The surface this binder covers is a patch of helices and loops, where aromatic and aliphatic side chains lie among charged groups and exposed backbone. It belongs to an antitoxin Xre/MbcA/ParS-like toxin-binding domain-containing protein from Pseudoalteromonas.

The target sequence, possibly a single domain: MNVLQRAENRFDFLSIVSEEKVTKSSDPLSEIDFIHNGVTKAGVLALAETLHWDKKLIAENLDITVHFLMRNKSKRLNKHLSENVLDIARLAQFGVEYFDNIDSFNYWLDNPSIELNGDSPRNYMNSILGRLLIKQTVNKLRYGYTV

The starting minibinder, 94 residues long: MSREEILKFGRAIDYKLKLNYLLREYIKKNKGNPEAVKKMDKVVDLLLQAQTKKPGELDKKVVKEAIKELKEALKEFPDEEIKKYLELFEEAVQ

The predicted pose of the binder on its target:
């Protein structure tokens, strides 16, 4: 069960979550069209499985309940939640590029970071501004680091 | 479980992952030197093995091995930025 370790460039999280309707290379207009349809709950669960996030964790990252997520898995999420799901998929695509693999991305998310004053980056996954902060933190680590 | 200890561990994690990134970039730039690639790739593997599934933990035995192997690799294949982050990482894990 090591298929996800050190699998650089192997995963397209946007394709996984959208059931192949959009990809990491899709233009913004294609994504807007997809968002009008909405992400299915099944797509969310496929993304979570790929990232090794259990149902509780993905629900927390989206600020929804597990009960909501597990009901009617073919049902599409509203536009707001669909945008948040795609944002998480994009953040994962970005993070795995820097961290080399899914396990290292999760490891960083779940441990203290000096750039976040000892907070776990996972704590910021459930908001748009929090995900922007995570991305900015990864960029600081990638291009420069100050103590 | 002091704040200073939390921050020190956070530095260790951030520096370990920065080292992994720098080593992978070194490997890309030095494809024409198989011996350098082999030594640095061994360190990449050790840094990955040092991760555990338990938050707040690095495998100390594997960390010591990774530091030793990277110091040996840097004697033969110097890199100033990798050396800088090795020193920062080593300090953070002491």

None of these binders has been made or tested, so every structure and binding effect is a prediction. Each design is compared with the template, the best binder so far.

True or false: would D to Y at position 14, with L to W at position 48, boost the binder's affinity?

Prediction: False; affinity stays about level. In the binder's first helix, Y14 still touches target I114 and L141 but gives up aspartate's hydrogen bonds. In the second helix, W48 only grazes the target, as leucine does. The two effects could be small or could cancel.

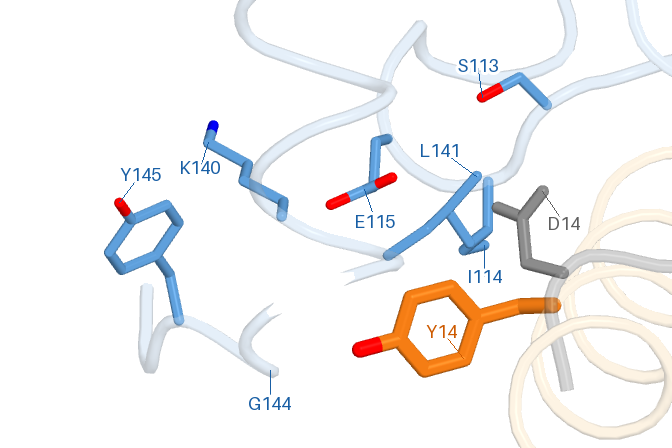
D to Y at position 14, old side chain gray and new orange, with target residues including I114 and L141 in blue. Dashes in these pictures mark polar contacts in a single prediction; the text follows the consensus of the predictions, so the two can differ.

Imagine a design differing from the template only by L to F at position 17. How would its affinity compare?

Prediction: Much higher. This first-helix residue keeps target F99 and W108, adds S104 and Y107, and makes a backbone hydrogen bond to Y98. The larger ring probably fills this aromatic patch better. This design becomes the template.

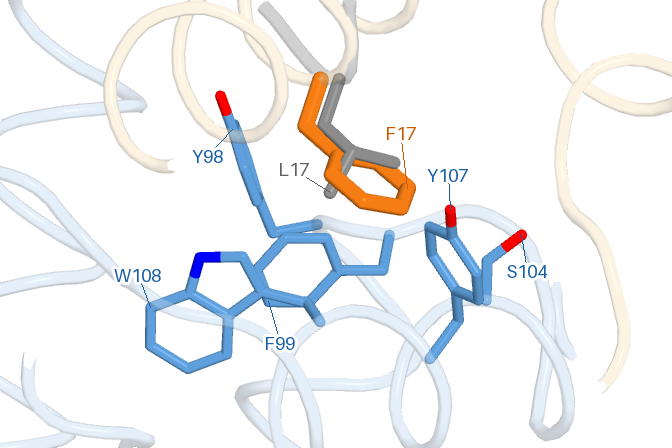
L to F at position 17, among target F99, Y107 and W108.

What is the impact on binding strength of L to I at position 48 with L to P at position 58?

Prediction: Binding strength decreases sharply. Neither new residue keeps steady contact, and the binder's loop loses both L58's packing and E57's backbone hydrogen bond to target Y107. Proline may distort the loop, though the substitutions are not separated here.

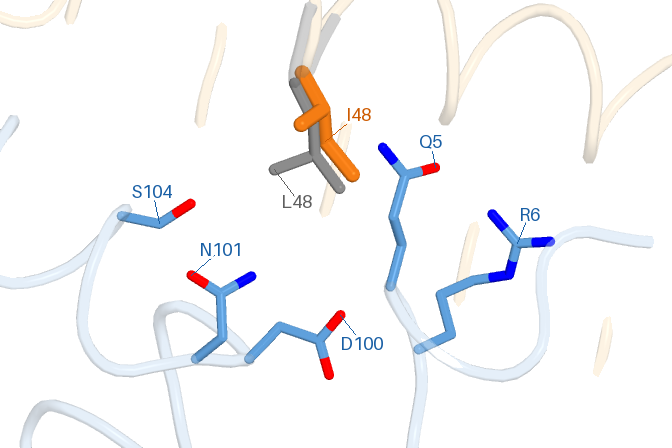
L to I at position 48, near target R6, D100 and S104.

What does I to F at position 6 do to the interaction?

Prediction: It loosens it greatly. Either side chain rests against target P112 and G118 from the first helix, so the contacts leave the loss unexplained. The ring may be too bulky here.

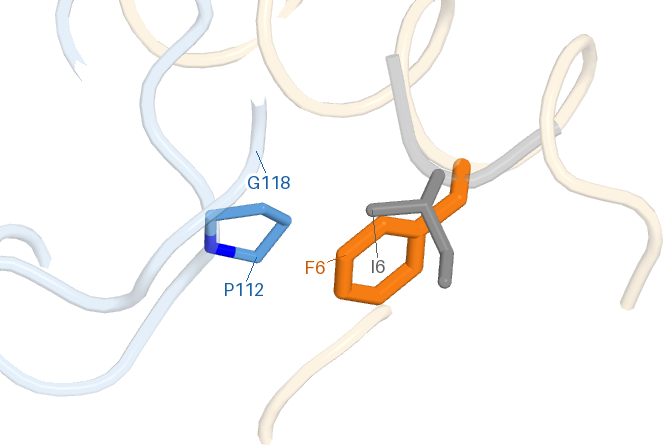
I to F at position 6, beside target P112 and G118.

True or false: would I to H at position 13, with V to I at position 37, raise affinity?

Prediction: False; affinity falls steeply. First-helix H13 keeps target Y107 and N111 and adds W108, while second-helix position 37 shifts from target L4 to V3. Binder L58 loses target Y107. Burying a polar histidine could be costly, but either substitution may be responsible.

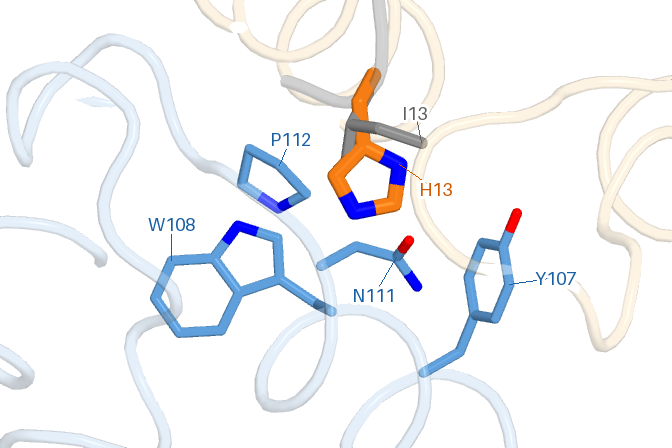
I to H at position 13, with target Y107, W108 and N111.

Suppose the only change is Q to N at position 51. How would affinity compare?

Prediction: Roughly unchanged. The shorter amide in this binder loop still hydrogen-bonds to target S104 and lies against Y107, apparently doing the same job. The template keeps glutamine.

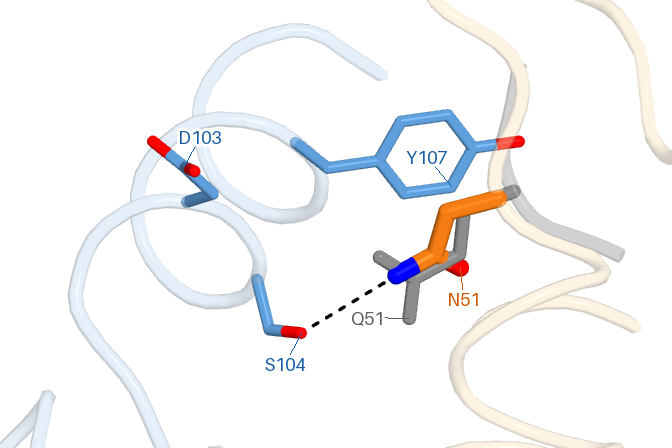
Q to N at position 51, beside target S104 and Y107.

How does D to E at position 14 affect binding strength?

Prediction: Binding strength increases. The local contacts do not explain it: glutamate loses the hydrogen bonds to target W108, S113 and I114, keeps L141, and approaches the like-charged E115. Farther along, however, binder N20 gains a hydrogen bond to target D100, and binder R24 gains one to target E97's backbone, so the helix may settle better overall. E14 joins the template.

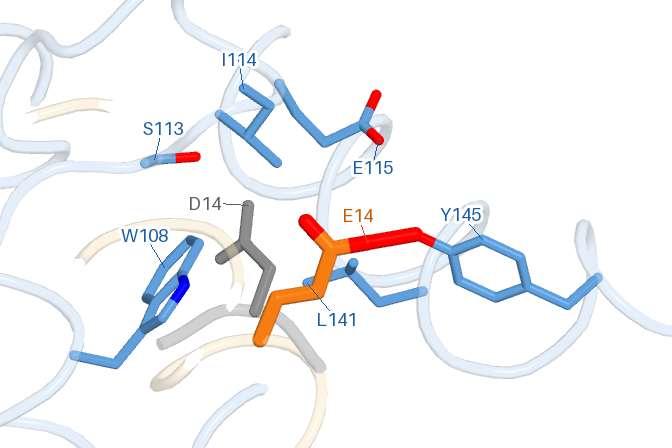
D to E at position 14, with target W108, E115 and L141.

What does I to T at position 6 do to the interaction?

Prediction: Nothing notable; the interaction holds. The smaller threonine keeps target P112 and lets go of G118, suggesting that the latter contact is dispensable. The template retains isoleucine.

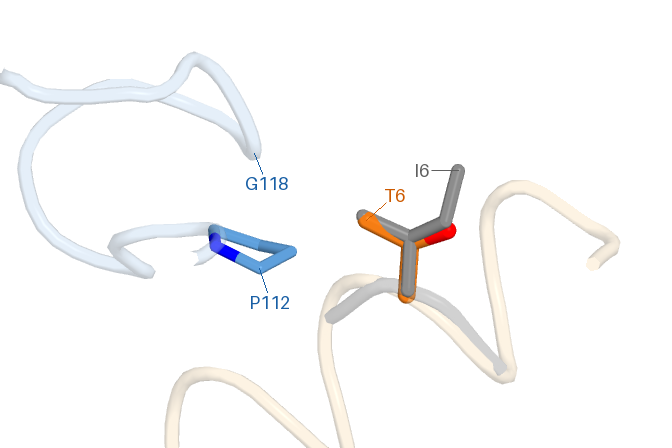
I to T at position 6, beside target P112 and G118.

True or false: would R to V at position 24 boost affinity?

Prediction: False; affinity goes down. From the first helix, arginine forms a salt bridge with target D100 and hydrogen bonds to the backbone of E97 and Y98. Valine's side chain can do neither, and its new contact with target V3 apparently falls short of compensating.

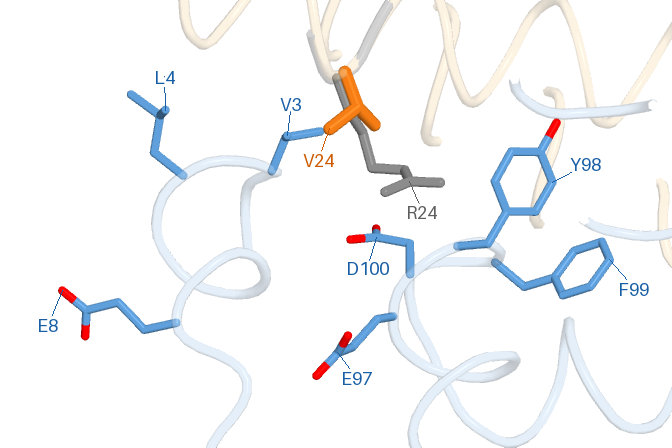
R to V at position 24, with target V3, E97, Y98 and D100.

Picture the template with just D to Y at position 41. Where would its affinity stand?

Prediction: Lower. This second-helix aspartate only brushes target N2, and tyrosine finds no lasting partner. The cost may be indirect, since binder Y21 and R24 lose hydrogen bonds to target R142 and E97, respectively.

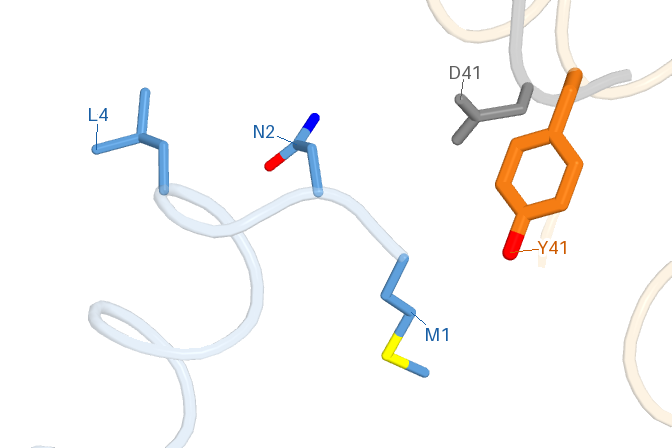
D to Y at position 41, near target M1, N2 and L4.

What happens to binding strength with E to D at position 14 and L to S at position 48?

Prediction: It decreases. Aspartate recovers its hydrogen bonds to target W108, S113 and I114, but the binder's N20 and R24 contacts gained with glutamate disappear. Serine also loses leucine's contact with target D100. This fits the earlier preference for E14, though serine may contribute.

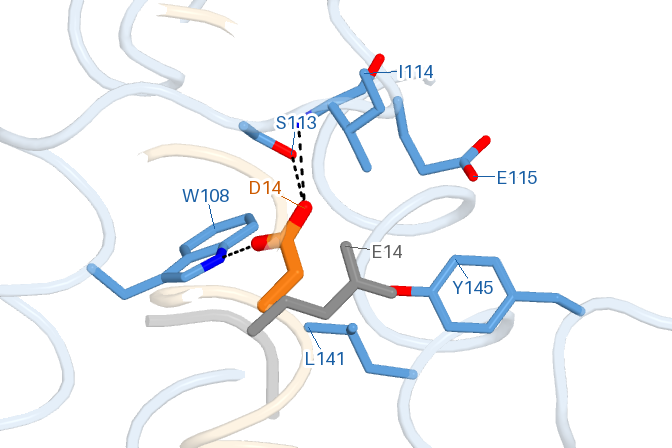
E to D at position 14, with target W108, S113 and I114.

What does R to I at position 24 do to the interaction?

Prediction: It loosens it. Isoleucine touches target V3 and D100 but cannot supply the salt bridge or hydrogen bonds, and binder N20 loses target D100. As with valine, nonpolar contact seems a poor exchange for this polar network.

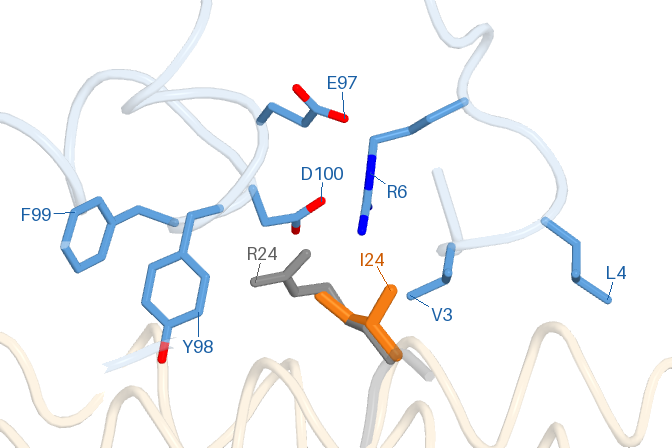
R to I at position 24, with target V3, Y98 and D100.

True or false: would E to V at position 57 improve affinity?

Prediction: False; affinity stays about level. This loop residue hydrogen-bonds to target Y107 through its own backbone, which valine does too, so the side chain probably matters little. The template is unchanged.

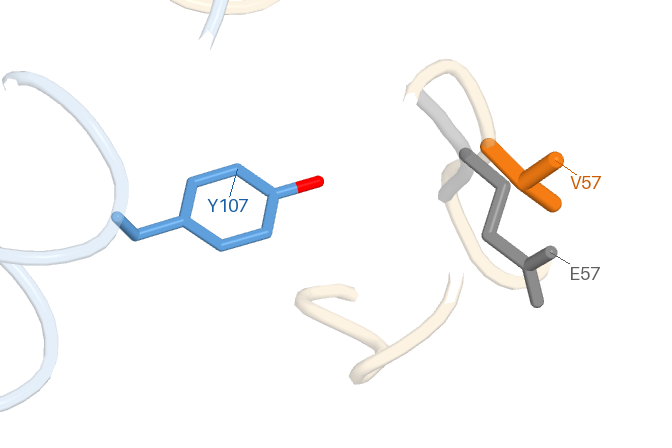
E to V at position 57, beside target Y107.

Imagine a design with L to I at position 48 and G to L at position 56. How would its affinity compare?

Prediction: Higher than the template's. In the binder's loop, L56 keeps the backbone hydrogen bond to target N111 and adds packing against P112. Binder I48 only skims target D100, where leucine sits more firmly. The new nonpolar contact is a plausible cause, but neither substitution is tested alone. Both enter the template.

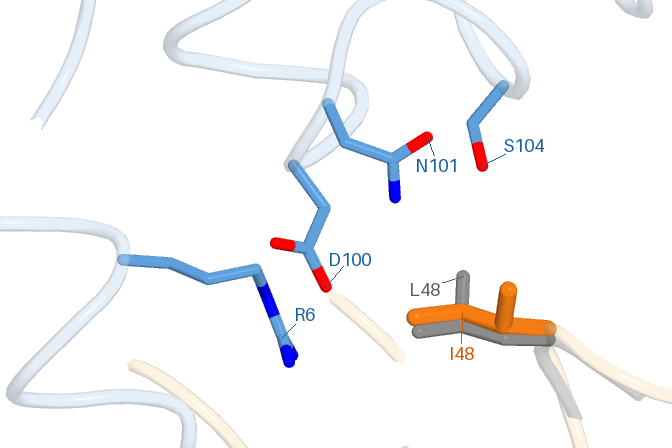
L to I at position 48, near target R6, D100, N101 and S104.

What is the impact of K to M at position 18 on binding strength?

Prediction: It drops sharply. This first-helix lysine donates hydrogen bonds to the backbone of target L141 and R142. Methionine rests against target L141 and G144 but has no side-chain donor, which likely accounts for the loss.

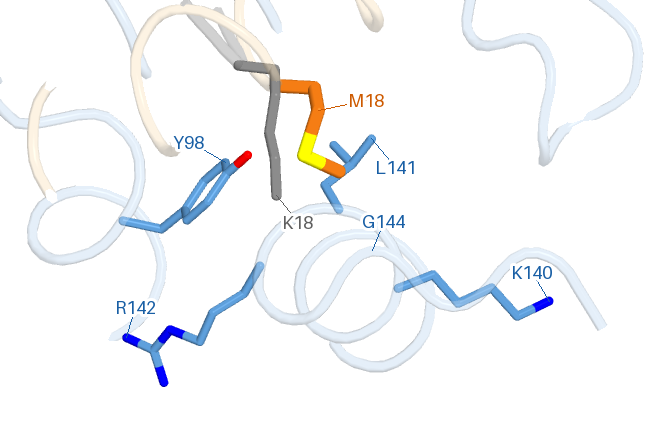
K to M at position 18, with target L141, R142 and G144.

What do I to F at position 6 and F to I at position 17 do to the interaction?

Prediction: They loosen it greatly. Binder F6 adds target G118 to P112, while binder I17 keeps target F99 and W108 but loses S104 and Y107. Both may hurt, given the earlier results against a ring at position 6 and for one at 17.

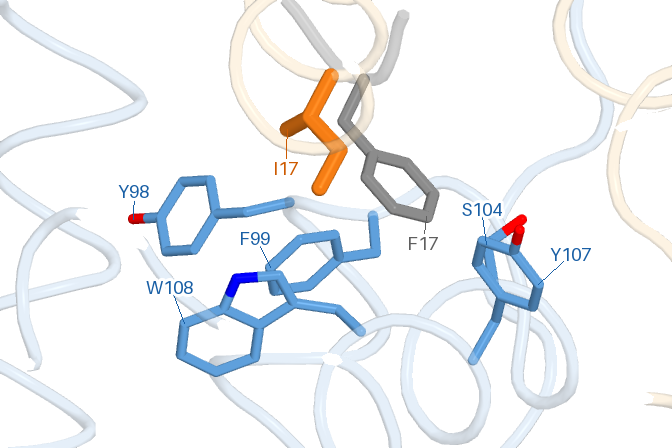
F to I at position 17, among target F99, S104, Y107 and W108.

True or false: would Q to L at position 51, with L to F at position 58, boost affinity?

Prediction: False; affinity falls a long way. Binder L51 still meets target Y107 but cannot hydrogen-bond to S104, and binder F58 loses leucine's faint touch on target Y107. The tolerance for asparagine at 51 fits a role for that hydrogen bond, though the two effects cannot be separated.

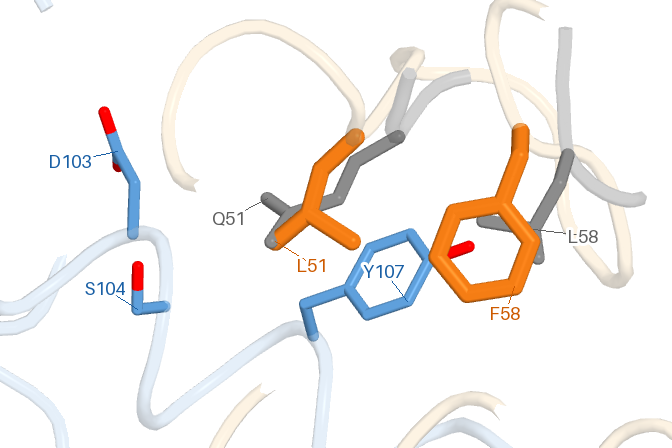
Q to L at position 51 and L to F at position 58, with target S104 and Y107.

The best design overall carries D to E at position 14, L to F at 17, L to I at 48 and G to L at 56. It is predicted to bind far better than the starting binder, with a confidently modelled interface.

Its sequence: MSREEILKFGRAIEYKFKLNYLLREYIKKNKGNPEAVKKMDKVVDLLIQAQTKKPLELDKKVVKEAIKELKEALKEFPDEEIKKYLELFEEAVQ

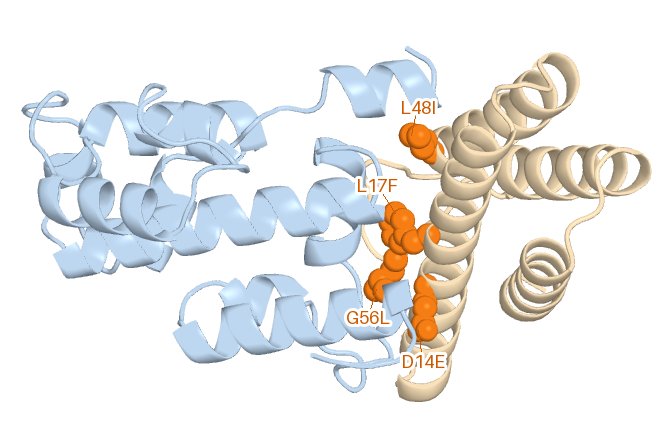
The final complex, target pale blue and binder pale orange, with side chains that differ from the start as orange spheres.

So what does this target want from a binder? The predictions favor a first helix with phenylalanine at 17 against target F99, Y107 and W108, supported by lysine at 18 for the backbone of target L141 and R142, and arginine at 24 for target D100 and the neighboring backbone. They prefer glutamate to aspartate at 14, despite its poorer local hydrogen bonding.

In the binder's loop, they favor an amide at 51 to reach target S104, backbone hydrogen bonds from 56 and 57, and leucine at 56 when paired with isoleucine at helical position 48. Threonine at 6 and valine at 57 are tolerated.

The predictions argue against nonpolar replacements at 18 or 24, phenylalanine at 6 and tyrosine at 41. Histidine at 13, leucine at 51 and proline or phenylalanine at 58 also look best avoided, though that evidence comes only from paired substitutions.